Design review of a minibinder against an Enterobacterales DUF7661 family protein

The target was a DUF7661 family protein from Enterobacterales, possibly a single domain of it: MMVFNVFGRTIGVKAAESGWKLYRVDLTENKHSPLRGYVIPPDVELNDLTQWLDDIFHEMATAENSEVKHLK

The starting design was a 90-residue minibinder: GREELEERLERFLREYQRLMLRVQRGEGELPEIAEELRELLEDIQAARDELRAMPEYPDLAKRYRRAGRSIHGLYYFTRRLVAEERAAAQ

Computed backbone of the complex, before any changes:
């Protein structure tokens, strides 16, 4: 599972046949749960995931948390 | 012009929010919501094509891209829910 910092939130992304599934990730407790309401389309390439996360969660951006970063 | 495109974008975003809330609350039939999302996605993709022909509004094209991707993702999520519901009914 790929892990991103999305405007201060830790989001996991996992490939599936129906598209990229999103997860809320807690790195401190090493837990994750499904993040409902979104599936990134299956034809989106791995290199484009950061921009897609930026675009779909842009409203969460703040002055303190203004970027999407691939963590691992 | 620009004002018309901004008004259209506001309508797209209001409809997206309405459909998102129905999906979250389980209000209405998922296949019908998915069809509404498909139509909304088609409509905003056409608007994005219009904006590609208008290089004078790059900031607005970016806002349309974000809205379009939000609609696209919710559509695929809703399609997955429809598929899961049909599989569970077998």
């Amino acid at each position: 599972m790929m892990v991103f910092n999305v405007f201060g939130r830790t989001i996991g992304v996992k490939a599936a046949e129906s598209g990229w599934k999103l997860y809320r990730v807690d790195l401190t407790e090493n837990k994750h749960s499904p993040l409902r309401g979104y599936v990134i389309p299956p034809d989106v390439e791995l290199n484009d995931l950061t921009q897609w996360l930026d675009d779909i969660f842009h409203e969460m951006a703040t002055a303190e948390n203004s970027e999407v970063k691939h963590l691992k | 012009g620009r004002e018309e495109l901004e008004e259209r974008l506001e309508r797209f975003l209001r409809e997206y929010q309405r459909l998102m809330l129905r999906v979250q609350r389980g209000e209405g039939e998922l296949p019908e919501i998915a069809e509404e999302l498909r139509e909304l996605l088609e409509d905003i993709q056409a608007a994005r094509d219009e904006l590609r022909a208008m290089p004078e509004y790059p900031d607005l094209a970016k806002r349309y891209r974000r809205a379009g991707r939000s609609i696209h993702g919710l559509y695929y999520f809703t399609r997955r829910l429809v598929a899961e519901e049909r599989a569970a009914a077998q």

All structures and effects on binding were predicted by a model, not measured.

Round 1 made the mutation S70L in the binder's third helix, and predicted binding was much weaker than for the starting design. Serine had only grazed target Y38, D55 and I56. Leucine rested against I56, but the binder shifted and lost the backbone hydrogen bond between its G73 and target V39, along with the salt bridge from its R66 to target D55. New contacts, including a salt bridge from binder K62 to target D54, did not compensate. Leucine was probably too bulky for the original fit, and S70 stayed.

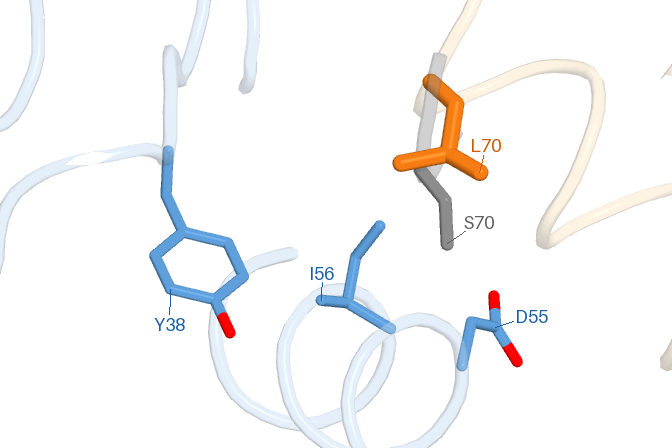
S70L is shown with the old side chain in gray, the new one in orange, and target Y38, D55 and I56 in blue. In every panel, a dashed line is a polar contact in that particular model; the description keeps to bonds found in a majority of the models.

Round 2 tried F77E on the starting design and gave a far poorer predicted binder. The phenylalanine had lain along target R36, G37, Y38 and V39, whereas with glutamate the model could not place the binder reliably. A small charged group was presumably a poor substitute for a flat ring on this loop.

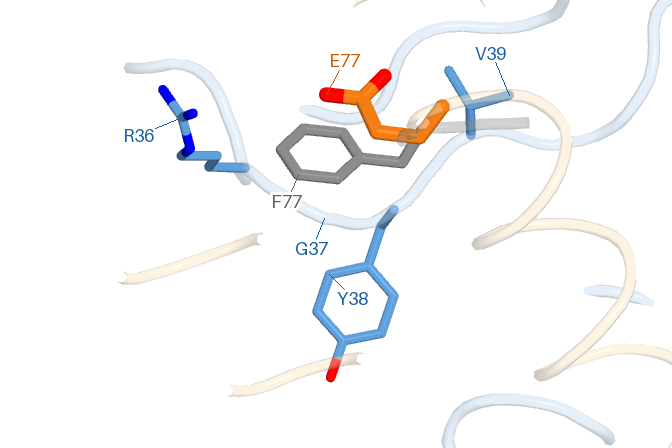
F77E is shown beside target R36, G37, Y38 and V39.

In round 3, R80K increased predicted affinity. The arginine had pressed against target K21, bringing two positive charges together, while the lysine touched target V39 instead. Relief of that repulsion may explain the gain, even though the binder's charge was unchanged. This became the best design so far.

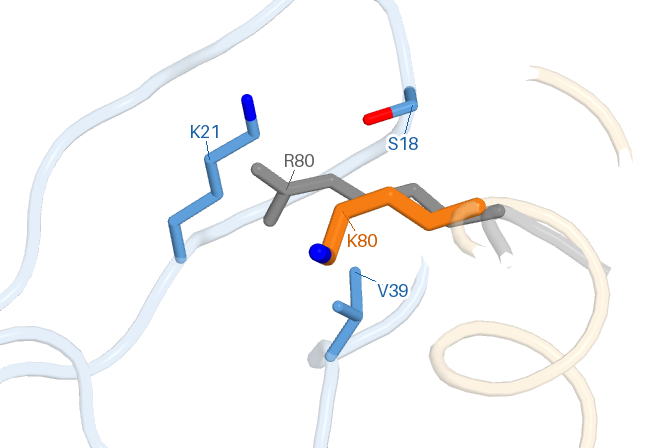
R80K is shown with target S18, K21 and V39.

Round 4 added F77K to that design, and the modelled interaction became much weaker. The ring had covered target G37, Y38 and V39, and no dependable complex emerged without it. Since both charges had now failed here, loss of the ring seemed a likelier cause than the sign of the charge.

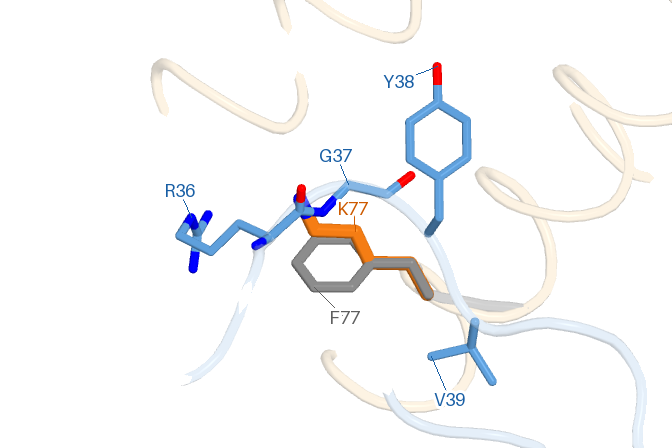
F77K is laid onto the earlier design's pose, next to target R36, G37, Y38 and V39.

Round 5 tested F77Y, which made a better predicted binder. Tyrosine kept the contacts with target G37, Y38 and V39 and also reached R36, which phenylalanine no longer touched in the R80K design. It plausibly preserved the aromatic face while adding a polar tip suited to that end of the loop. F77Y/R80K was carried forward as the best design so far.

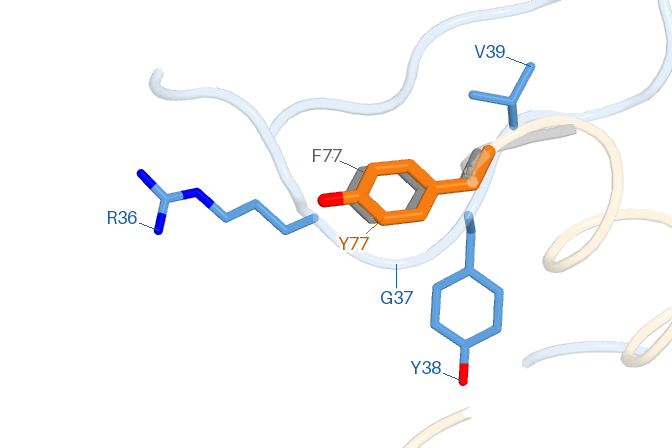
F77Y is shown against target R36, G37, Y38 and V39.

With R69M in round 6, predicted affinity fell sharply. The arginine had lain against target W52 and D55 and formed a salt bridge with D55. Methionine offered a long, flexible side chain but no charge, and the binder's position became uncertain.

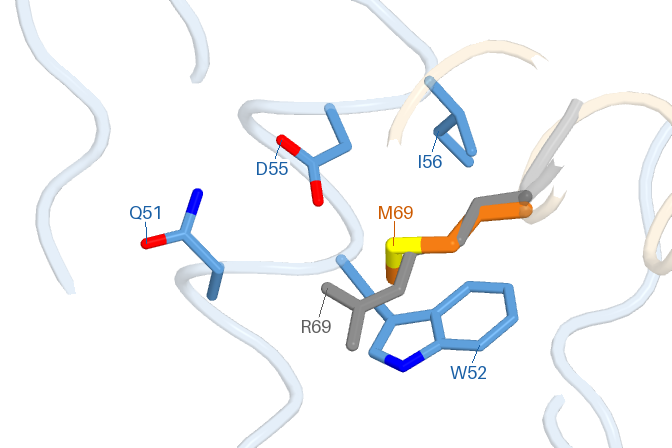
R69M is superimposed on the earlier pose, with target Q51, W52, D55 and I56.

Round 7 tried R69Q, and the design was far less likely to bind, by the model. No reliable binding arrangement was found. Glutamine can donate hydrogen bonds but cannot form a salt bridge with target D55, which suggested that polarity alone was insufficient.

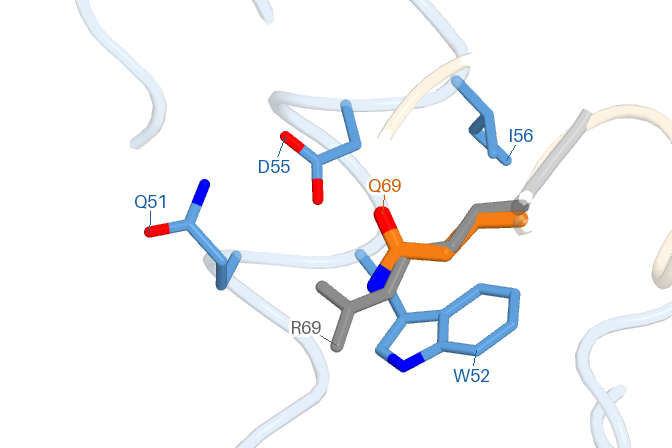
R69Q is laid onto the earlier pose near target Q51, W52, D55 and I56.

In round 8, R66K made predicted binding much weaker. In the best design so far, this arginine sat against target D55 and H58, and lysine did the same while keeping the positive charge. The contacts did not explain the loss.

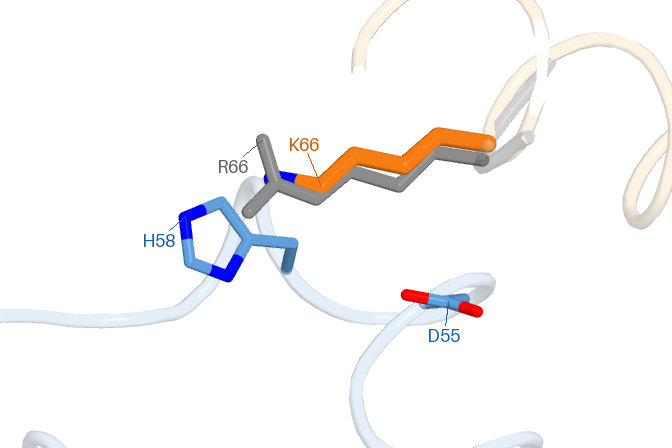
R66K is shown with target D55 and H58.

Round 9 introduced G73D and greatly weakened the modelled interaction. Glycine had made a backbone-to-backbone hydrogen bond with target V39. Aspartate touched target Y38 and V39 and hydrogen-bonded to the V39 backbone, but binder Y77 lost its contact with target R36. Where the two main chains came so close, a charged side chain was probably hard to accommodate.

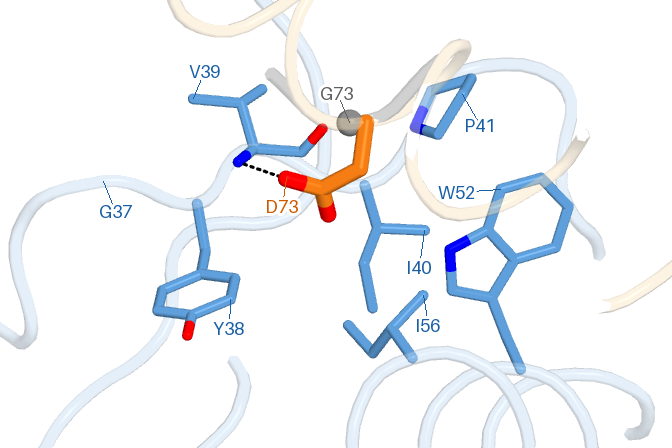
G73D is shown among target G37 through P41, W52 and I56.

R66S, in round 10, gave a much poorer predicted binder. Serine still touched target D55 and made a hydrogen bond to its backbone, but no longer reached target H58. Shorter reach may have contributed, although lysine had kept the H58 contact and also fared badly.

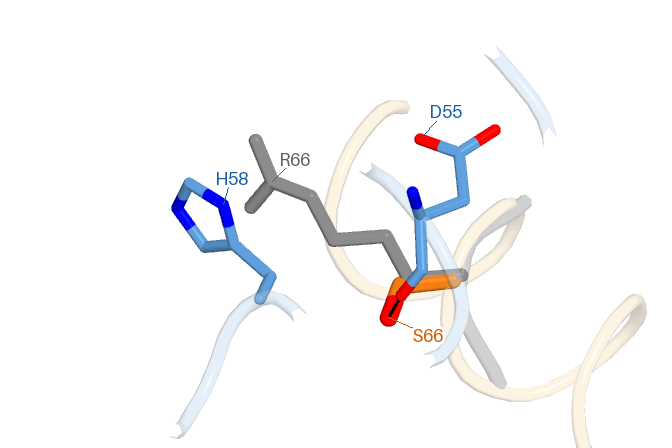
R66S is shown beside target D55 and H58.

Round 11 made Y77A, and predicted affinity decreased steeply. Alanine remained against target G37, Y38 and V39 but lost R36, and binder K80 came away from target V39. Binder M20, V23 and L74 gained contacts with target Y38, R36 and G37, respectively, without making up the difference. Because alanine carries no charge, this strengthened the case that the aromatic ring itself mattered.

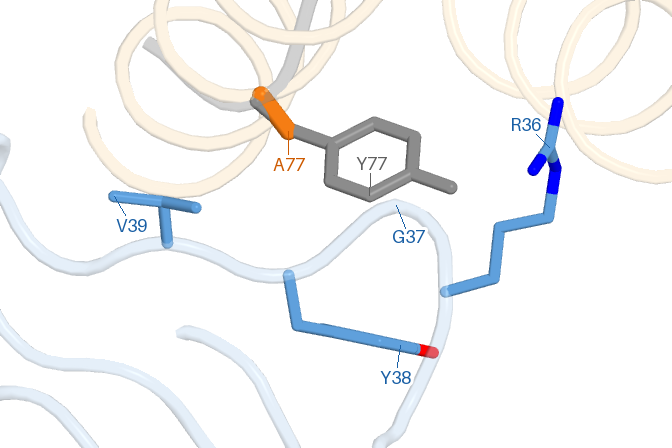
Y77A is shown with target R36, G37, Y38 and V39.

In round 12, R69L left the design far less likely to bind, by the model. The binder had no well-defined placement. Leucine might have suited the ring of target W52, but it could not replace the arginine's charge pairing with target D55.

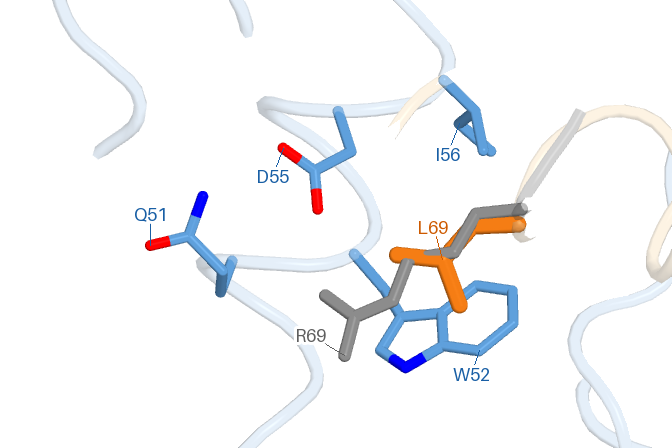
R69L is overlaid on the earlier pose, with target Q51, W52, D55 and I56.

Round 13 tested R65E, and predicted binding was far weaker. The arginine had formed its own salt bridge with target D55, and after the charge reversal the model could not settle on a complex. Glutamate removed that attraction and may have added repulsion.

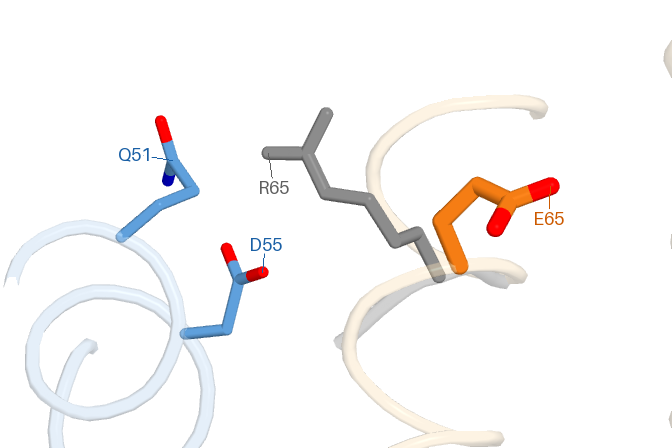
R65E is laid onto the earlier pose beside target Q51 and D55.

Round 14 tried R69I, which caused a large drop in predicted affinity. The arginine's contacts with target W52 and D55 again gave way to an uncertain placement. Branched isoleucine, like methionine and leucine, apparently could not make up for the salt bridge with hydrophobic surface.

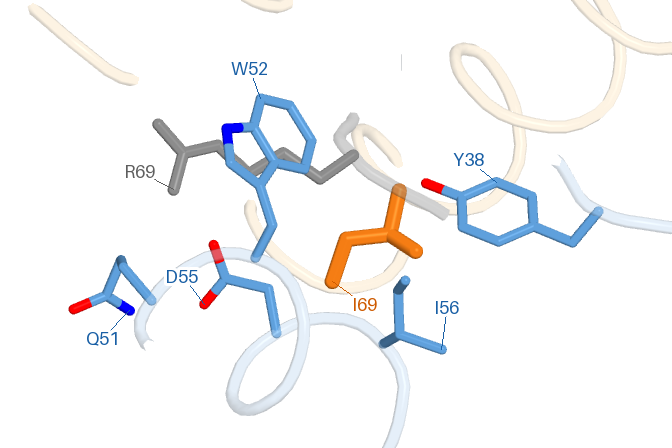
R69I is shown with target Y38, Q51, W52, D55 and I56.

With R65A in round 15, the modelled interaction became much weaker. Alanine could not pair with target D55, and no trustworthy complex was predicted. As it introduced no negative charge, losing the arginine appeared sufficient to do the damage, without any repulsion.

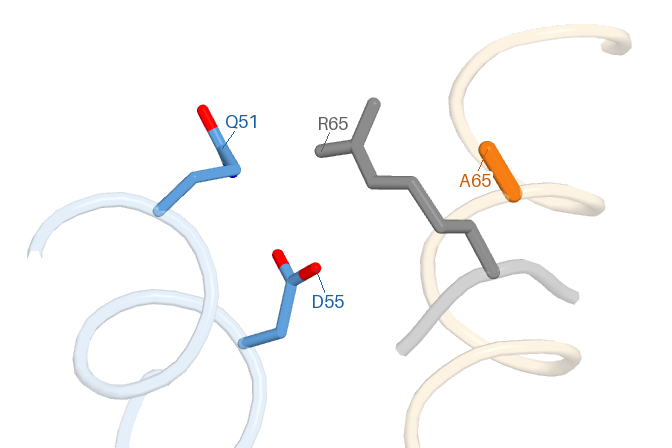
R65A is shown near target Q51 and D55.

Round 16 made Y76N and produced a far poorer predicted binder. Tyrosine had rested on target V39, P41 and P42, while asparagine left the binding mode unresolved. Aromatic rings often stack well on prolines, and a small polar amide probably could not cover this nonpolar patch.

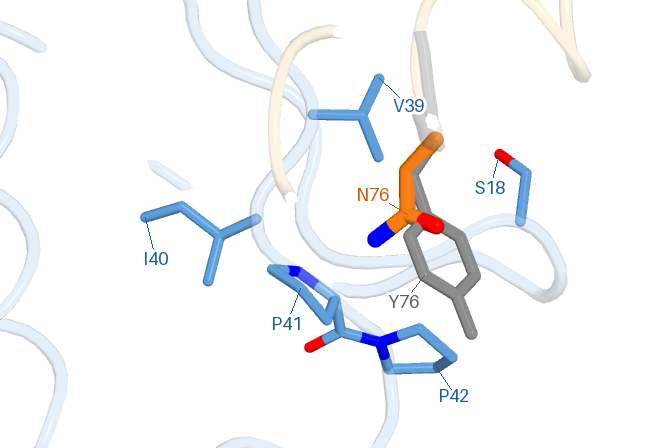
Y76N is superimposed on the earlier pose, with target S18, V39, I40, P41 and P42.

In round 17, R69D made predicted binding much weaker. The binder adopted a different pose, in which the aspartate touched target P41 and lay near the like-charged D43 instead of meeting W52 and D55. An acid could not pair with target D55, so this fitted the apparent need for a salt bridge at this position.

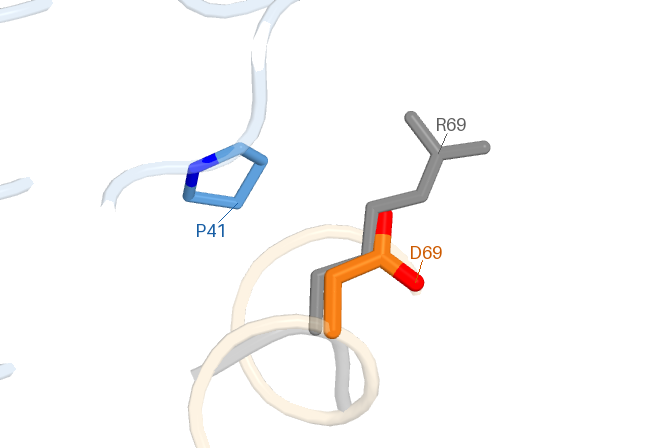
R69D is shown near target P41, with the old binder laid onto the new pose.

Round 18 introduced R66Q, and predicted affinity decreased greatly. The binder shifted, and glutamine met target V44 in place of D55 and H58. Together with the lysine and serine results, this hinted that arginine's length or flat guanidinium group mattered, although the cause remained unclear.

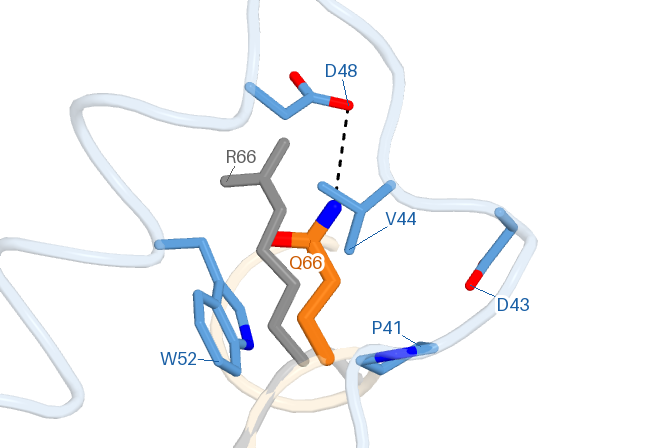
R66Q is shown with target P41, D43, V44, D48 and W52, with the old binder laid onto the new pose.

Round 19 tested H72E, and the modelled interaction was stronger than for F77Y/R80K, so the mutation was kept. Glutamate lay against target P41 and W52, as histidine had, while Y16 in the binder's first helix gained a hydrogen bond to target Y38. The contacts at position 72 did not explain the improvement, which may have come from a subtle adjustment that allowed the new bond.

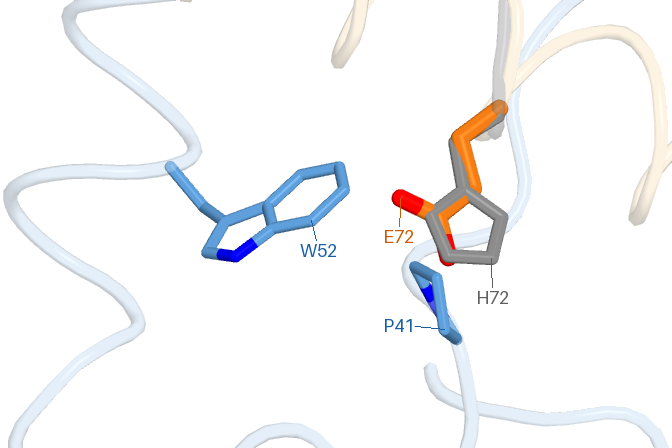
H72E is shown beside target P41 and W52.

The best design overall was H72E/F77Y/R80K, a far better predicted binder than the starting design, with a confidently modelled interface: GREELEERLERFLREYQRLMLRVQRGEGELPEIAEELRELLEDIQAARDELRAMPEYPDLAKRYRRAGRSIEGLYYYTRKLVAEERAAAQ

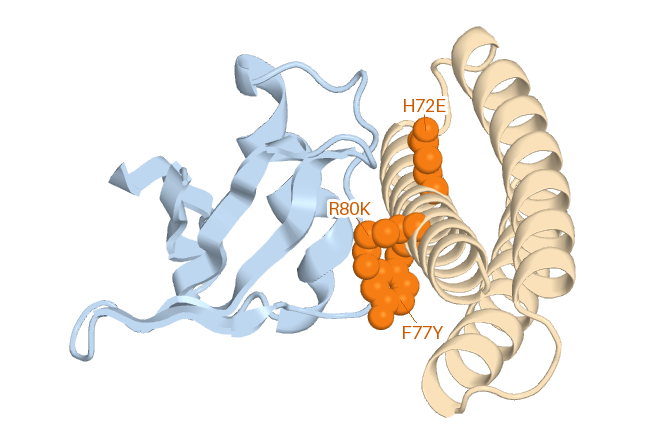
The final complex is shown with the target in pale blue, the binder in pale orange, and the side chains changed by H72E/F77Y/R80K as orange spheres.

The predictions favored a binder whose third helix presented arginines around target D55 and aromatic rings along the target loop from R36 to P42. Binder R65 and R69 formed salt bridges with D55, with R69 also against target W52, while binder R66 met target D55 and H58. None tolerated the replacements tried, even lysine at 66. Binder Y76 covered target V39, P41 and P42, and position 77 did best with an aromatic residue along target R36 to V39, tyrosine ahead of phenylalanine.

The model also preferred glycine at binder position 73, where the backbone bonded to target V39, and a small serine at 70, although each was compared with only one alternative. It favored lysine over arginine at 80, ending up against target S18 and V39 rather than K21, and glutamate over histidine at 72, accompanied by the bond from binder Y16 to target Y38. For predicted binding, the changes to avoid were replacing the arginines at 65, 66 or 69, removing the ring at 76 or 77, and adding bulk at 70 or an acidic side chain at 73.